# A minibinder against an actinomycete N-acetyltransferase domain

The target is an N-acetyltransferase domain-containing protein from Actinomycetes.

Target sequence, possibly one domain of the protein: MVTFHATLRREWAADLTASQLYDLLRLRVDVFVVEQTCPYPELDGHDLEPATRHFWLEVEGRVLATLRLLEDAENSFRIGRVCTAADARGNGLSGRLLEAALAEVGSAQCVLDAQTQVAGFYASHGFVPEGDEFLEDGIPHITMRRAAVLSP

Starting minibinder: MSREEKKERVFRQYAKLLKEFAEENGITAESEEALFEAILKAKNTAELVAAILEVFGGDEEKYKEFNAYVSEKVEEEGLDNIYDYLAGILSR

Predicted structure:
């Protein structure tokens, strides 16, 4: 197995340089809009909110995978915008990003909308399906939640 | 191994699971190679999902059962690389 030497980055939205933001968004648009042939407003207004965190993996300045962590309310998080560049897939990068984000979430609850074909990936990290499946752009999705852990 | 060779290897594993599930459920499906070619031909996630759903005649409950079957096999056999390719787009 070839080990990817990608460097993990994590930044608050306010601390991103313009170049970092541009590179993250370019990867997202390349995957979510161009590759998926799905024209929609991918920039949804949440990328620069004060509590928004961006995680990514890079090699020699090239962003290979990214994840956005939103804070919906106090102690309540949402993971989204999880993607990997086509030529970097198969190297466990999304798993590294998810683990990093969950370490920051800690004992707080976390929610996401998973495509059902990858629900097993999130299940292995403690997410549990919630509610009914729904279609988004012809693809079945399921909301998944990782419950808050109440420490005694 | 090149990017294309890794993708093909993973999609052959996926096609194998699809064929196995169809057989276990009494669903008539094309050969494993034909299923692999249909999966590989998909240009995006929507096409991939549609190709798999077509095997089940559009039966969304069978598609849901298949995803559970894949999850079971990934856990049992250490096939995590399937999700790495499907997980190129995990969540919007």
């Amino acid at each position: 197995m070839v080990t990817f030497h990608a460097t993990l980055r994590r930044e608050w939205a306010a601390d991103l340089t313009a170049s970092q933001l541009y590179d993250l968004l370019r990867l997202r648009v390349d995957v979510f809009v161009v590759e998926q042939t799905c024209p929609y407003p991918e920039l949804d207004g949440h990328d620069l909110e004060p509590a928004t965190r961006h995680f990514w993996l890079e090699v020699e300045g090239r962003v290979l995978a990214t994840l956005r962590l939103l804070e919906d309310a106090e102690n309540s998080f949402r993971i989204g915008r999880v993607c990997t560049a086509a030529d970097a897939r198969g190297n466990g990068l999304s798993g590294r990003l998810l683990e990093a984000a969950l370490a920051e979430v800690g004992s707080a609850q976390c929610v996401l909308d998973a495509q059902t074909q990858v629900a097993g990936f999130y299940a292995s990290h403690g997410f549990v399906p919630e509610g009914d499946e729904f279609l988004e752009d012809g693809i079945p999705h399921i909301t998944m939640r990782r419950a808050a852990v109440l420490s005694p | 191994m090149s990017r294309e060779e890794k993708k093909e290897r993973v999609f052959r594993q996926y096609a194998k699971l699809l064929k196995e599930f169809a057989e276990e459920n009494g669903i008539t499906a094309e050969s494993e190679e034909a299923l692999f070619e249909a999966i590989l031909k998909a240009k995006n996630t929507a096409e991939l999902v549609a190709a798999i759903l077509e095997v089940f005649g559009g039966d969304e409950e069978k598609y849901k059962e298949f995803n559970a079957y894949v999850s079971e096999k990934v856990e049992e056999e250490g096939l995590d690389n399937i999700y790495d390719y499907l997980a190129g787009i995990l969540s919007r």

All structures here are models, and every effect on binding is computed rather than measured.

## Helices 3 and 4

Engineered into the starting design, the N67S edit is predicted to loosen binding. N67, in binder helix 4, rests against target Q117. Serine is shorter and may not reach that far, but the mutant yields no reliable model of the complex, so this explanation is tentative. The binder keeps N67.

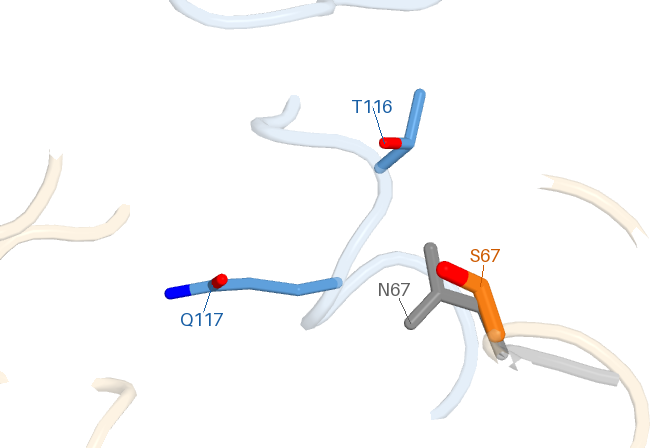
N67S beside target T116 and Q117, with the old side chain in gray, the new one in orange and target residues in blue. These views use one predicted model apiece and draw its polar contacts as dashes; the text follows the consensus of the predictions, so the two can differ.

The T45D mutant is predicted to bind far better than the starting design. T45, in binder helix 3, contacts target I139 and hydrogen-bonds to target Q36, partly through its backbone. Aspartate keeps the backbone bond, lies against target Q36 and Q115, and adds a hydrogen bond to Q115. A carboxylate is a good acceptor for a glutamine amide, which may outweigh the like charge of nearby target E35. Binder N44 also shifts from target T37 to E35, and binder Y63 gains a bond to target Q117. This mutant becomes the best design so far.

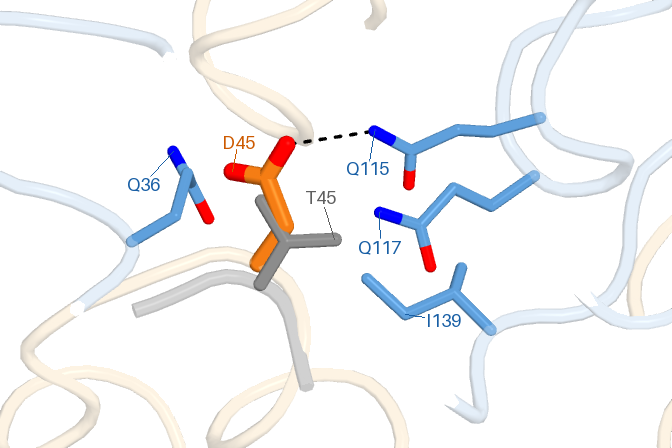
T45D with target Q36, Q115, Q117 and I139.

Introducing L48F is expected to leave binding about the same as in the best design so far. L48, also in binder helix 3, only grazes target Q117, whereas the larger phenylalanine ring packs against it. Binder K64 gains contact with target E133, but the bond from binder Y63 to Q117 disappears, so gains and losses may cancel. The edit is not kept.

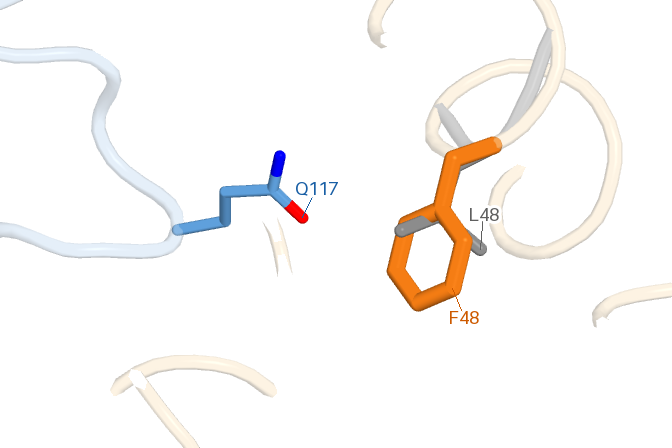
L48F beside target Q117.

## The C-terminal loop and its supporting helices

The predicted effect of G88V on affinity is detrimental. G88 lies in the binder's C-terminal loop, lightly brushing target V31, E35, Q36, V82, C83, T84 and R89. Valine makes firmer contact with target E35 and R89, and binder A87 gains contact with target Q117 and V118, while binder N44 moves from E35 back to T37. The added packing brings no net benefit, perhaps because this crowded spot needs the small size or backbone freedom of glycine. G88 stays.

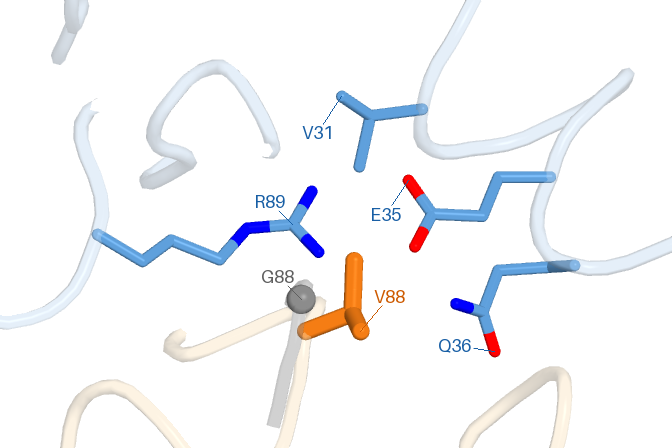
G88V among target V31, E35, Q36 and R89.

Engineered into the best design so far, R3Q/K64R/I89G is predicted to tighten binding. In binder helix 1, Q3 keeps the contact with target D87 and the bond to its backbone, but drops the bond R3 made to the backbone of target R89. In helix 4, K64 hardly reaches target E133, whereas R64 forms a salt bridge with it, an interaction well suited to arginine's long, charged side chain. In the loop, G89 gives up the packing of I89 against target F32 and Q36 and its backbone bond to target Q115.

Elsewhere, binder K6 and D45 gain bonds to target N91 and Q36, respectively, and D45 no longer sits close to target E35. The salt bridge is a plausible contributor, but no edit is tested alone, so none can be credited. All three are carried forward.

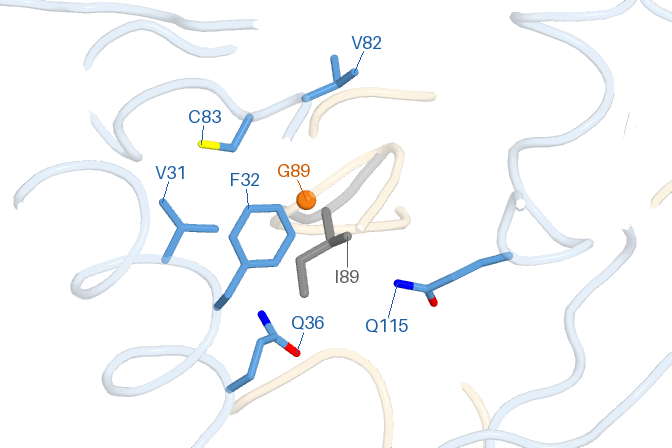
I89G with target V31, F32, Q36, V82, C83 and Q115.

The G88Q mutant is predicted to bind worse than the best design so far. Where glycine makes only glancing contacts, glutamine hydrogen-bonds to target E35 and packs against E35 and Q36. However, binder N44 and D45 lose backbone-mediated bonds with target Q36, and D45 stops packing on it. With a polar and a hydrophobic replacement both disfavored, the problem is probably the added side chain rather than its polarity. Glycine is retained.

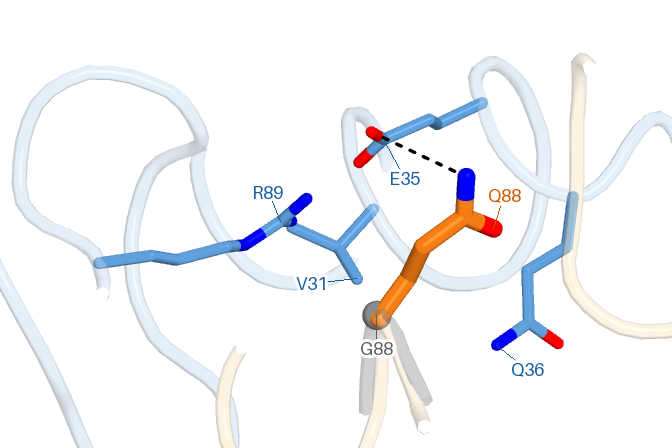
G88Q among target V31, E35, Q36 and R89.

Introducing F11L is expected to raise binding. Neither phenylalanine nor leucine at this position in binder helix 1 makes lasting contact with the target. The differences appear elsewhere: binder D84 gains hydrogen bonds to the backbone of target N91 and G92, while binder D45 loses a bond to target Q36 and binder A87 leaves target V118. The smaller side chain may let the binder's helices settle so that D84 is better placed, though this is only an inference. The mutant is the new best design so far.

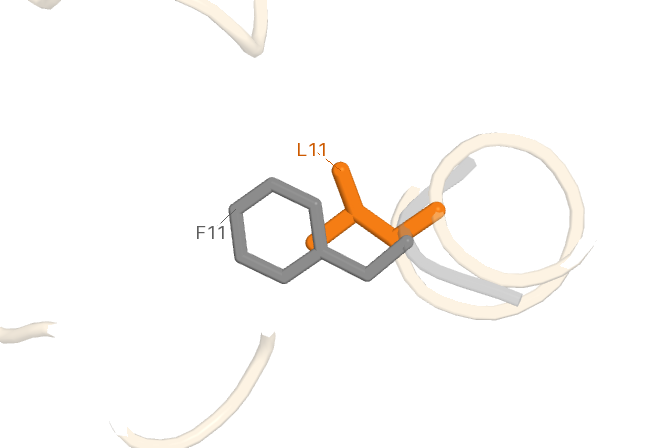
F11L, with no target residue near enough to be drawn.

For G89S, no appreciable effect on affinity is expected. In the current model, binder G89 bonds to target Q115 through its backbone. Serine keeps that bond, adds another through its hydroxyl and touches target F32. Binder A87 regains target V118, but binder L90 loses contact with target F121, which may offset the gains. The position seems to tolerate a small polar side chain, and the design keeps glycine.

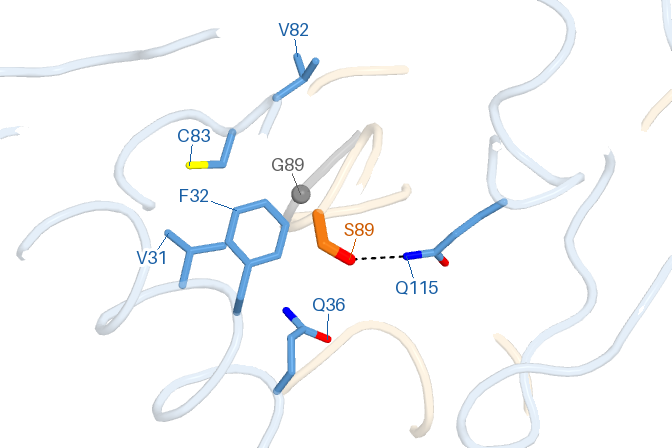
G89S with target V31, F32, Q36, V82, C83 and Q115.

## Helix 5 and the loop before it

Engineered into the best design so far, N81Y is predicted to loosen binding. Binder N81, just before helix 5, lies against target G90 and hydrogen-bonds to its backbone. Tyrosine only skims target G90 and G92. Binder D84 also loses its bonds to the backbone of target G90 and N91, though it gains one to target S94. This glycine-rich target loop offers mainly backbone groups, which short polar side chains probably engage better than a bulky ring. N81 is retained.

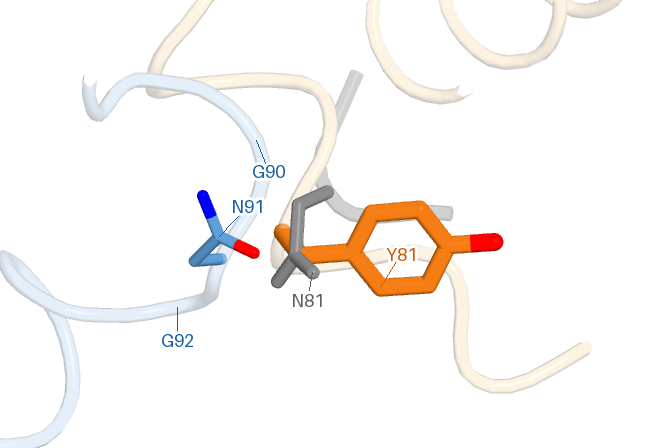
N81Y beside target G90, N91 and G92.

The L86K mutant is predicted to bind far worse. L86, in binder helix 5, makes a backbone hydrogen bond to target Q117, whereas lysine has no persistent target contact. Neighboring binder Y85 also loses its bond to the backbone of target R89, and new bonds from binder D45 and G88 to target Q36 and T84 do not compensate. Since lysine could in principle make the same backbone bond, leucine's hydrophobic side chain probably helps hold this segment in position. The edit is discarded.

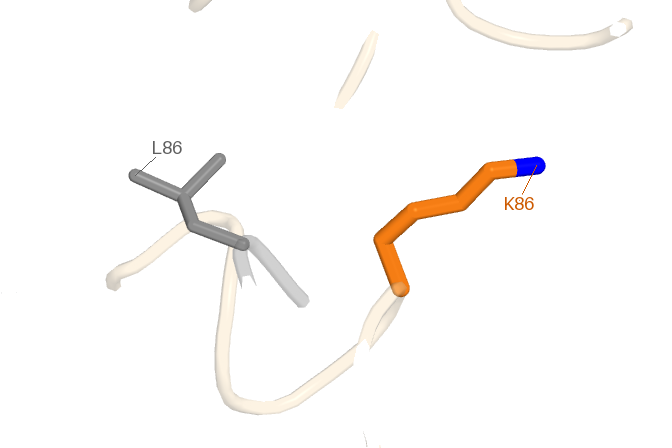
L86K, with the old binder laid onto the new pose and no target residue close enough to be drawn.

## Helices 3 to 5 and the C-terminal tail

Introducing A68D is expected to leave binding intact. Neither residue at this position in binder helix 4 engages the target steadily, and no other contact changes. The added charge appears to be tolerated without finding a partner, and A68 stays.

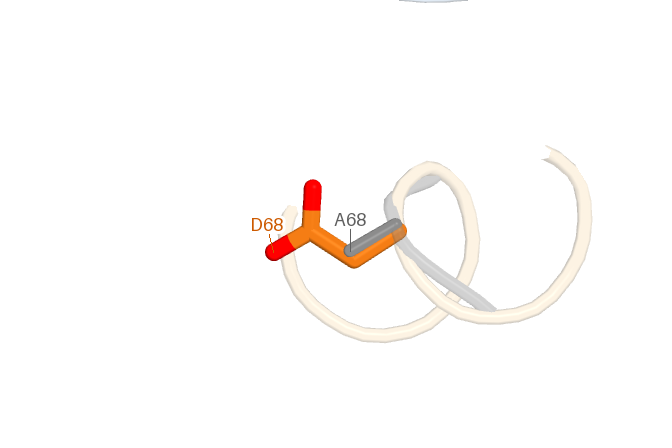
A68D, with no target residue within drawing range.

The predicted effect of the reversion D45T on affinity is detrimental. Threonine at binder position 45 gives up the aspartate's hydrogen bonds and packing with target Q36 and Q115, and touches only target I139. Farther away, binder N81 and D84 lose bonds to the backbone of target G90, N91 and G92. Aspartate is thus preferred in two different backgrounds, possibly because engaging both glutamines helps seat the whole binder. D45 is kept.

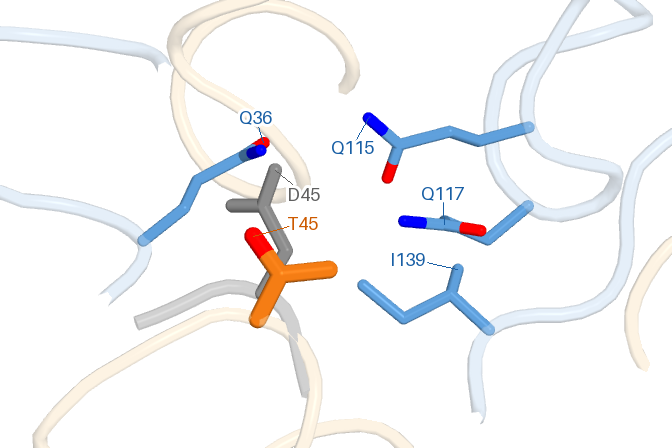
D45T with target Q36, Q115, Q117 and I139.

Engineered into the best design so far, V49T/Y63T/R92F is predicted to loosen binding. In binder helix 3, T49 gains a hydrogen bond to target Q117, which valine only brushes. In helix 4, T63 loses the light contacts of tyrosine with target T116, Q117 and P140.

The greatest change in contacts is at the binder's last residue. R92 packs against target F32, Y40 and E136, pairs with the backbone of target R81, and forms salt bridges with target E136 and D137. Phenylalanine cannot match those charges and only grazes the site. This loss is a likely cause, although the three edits are not separated. None is kept.

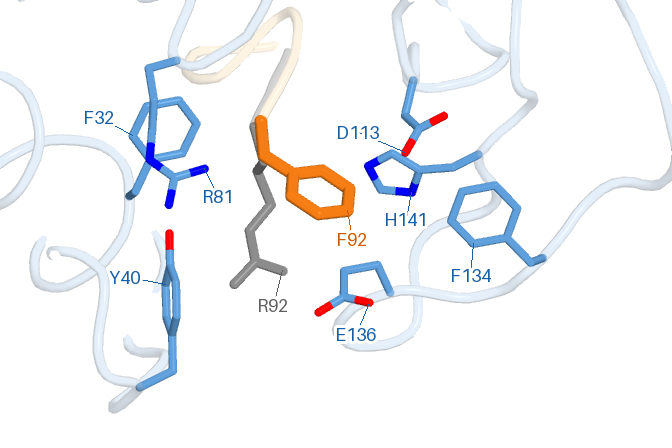
R92F with target F32, Y40, R81, D113, F134, E136 and H141.

The D84A/L86Y/R92A mutant is predicted to bind far worse. No trustworthy model of its complex emerges, so only the original contacts can be described. Alanine at binder position 84 removes the carboxylate that bonds to the backbone of target G90, N91 and G92. Tyrosine puts a larger ring in place of binder L86, near target Q117, and alanine at binder position 92 removes the charge paired with target E136 and D137. Any of these could contribute, and all are discarded.

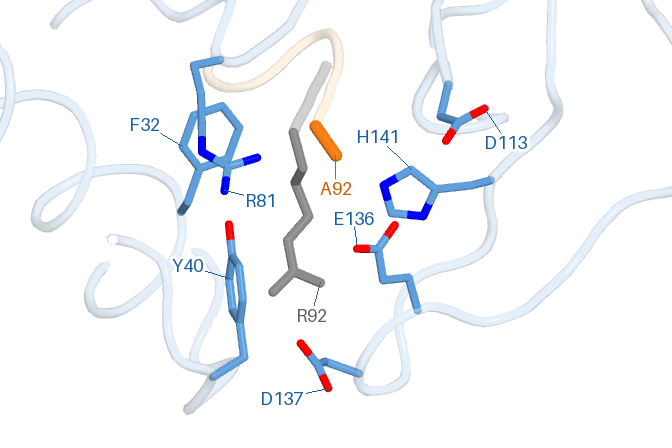
R92A with target F32, Y40, R81, D113, E136, D137 and H141.

Introducing V49A/L86K/S91N is expected to lower binding greatly. Binder A49 loses valine's faint contacts with target Q117, I139 and P140, and binder K86 again lacks the bond to Q117. Binder N91 keeps the serine's backbone pairing with target R81 and V82, but trades a bond to the backbone of target D113 for bonds to target Y122 and the backbone of I79. Binder R92 stops packing against target E136. L86K alone gives a large predicted loss and could account for this one, so the effects of V49A and S91N remain unresolved. These edits are not carried forward.

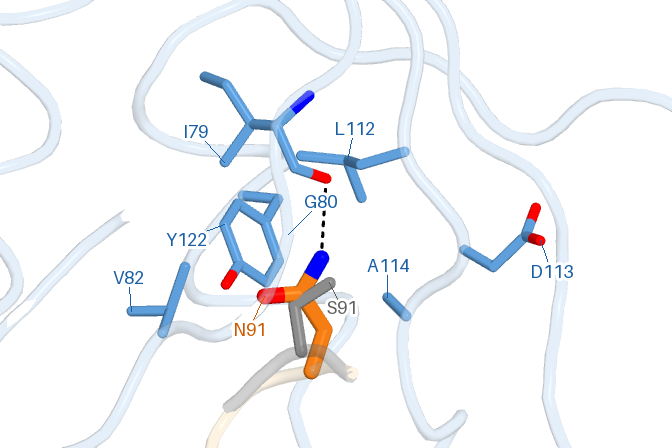
S91N with target I79, G80, V82, L112, D113, A114 and Y122.

## The resulting complex

The best design overall carries R3Q/F11L/T45D/K64R/I89G. It is predicted to bind far better than the starting design, and its interface is modeled with confidence.

Final sequence: MSQEEKKERVLRQYAKLLKEFAEENGITAESEEALFEAILKAKNDAELVAAILEVFGGDEEKYREFNAYVSEKVEEEGLDNIYDYLAGGLSR

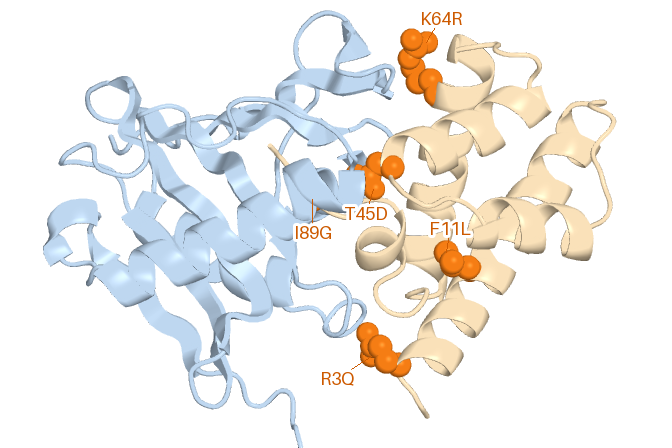
The whole final complex, with the target in pale blue, the binder in pale orange and side chains that differ from the start as orange spheres.

## What the predictions favor

The predictions favor a binder whose tail, L90 to R92, pairs backbone to backbone with the target strand at R81 and V82. Binder L90 supplies a hydrophobic side chain for target V82, V118, F121 and Y122, and binder Y83 covers target V118, G120 and F121, although neither position is varied here. A long, positive side chain at binder position 92 suits target E136 and D137, with the caveat that it is replaced only alongside other edits.

Short polar side chains are favored at the target's glutamines and its G90 to G92 loop. The clearest case is binder D45, facing target Q36 and Q115. Binder N81 and D84 bond to the loop's backbone, and binder N67 is preferred over serine beside target Q117, with less certainty. Leucine at binder position 11 appears to help indirectly. Binder R64 complements target E133, but its benefit is not separated from that of Q3 and G89.

The changes to avoid are lysine in place of binder L86, valine or glutamine in place of binder G88, tyrosine at binder position 81 and threonine at 45. Extra contacts alone are a poor guide: those made by L48F and G89S bring no predicted gain, and those at position 88 accompany a predicted loss.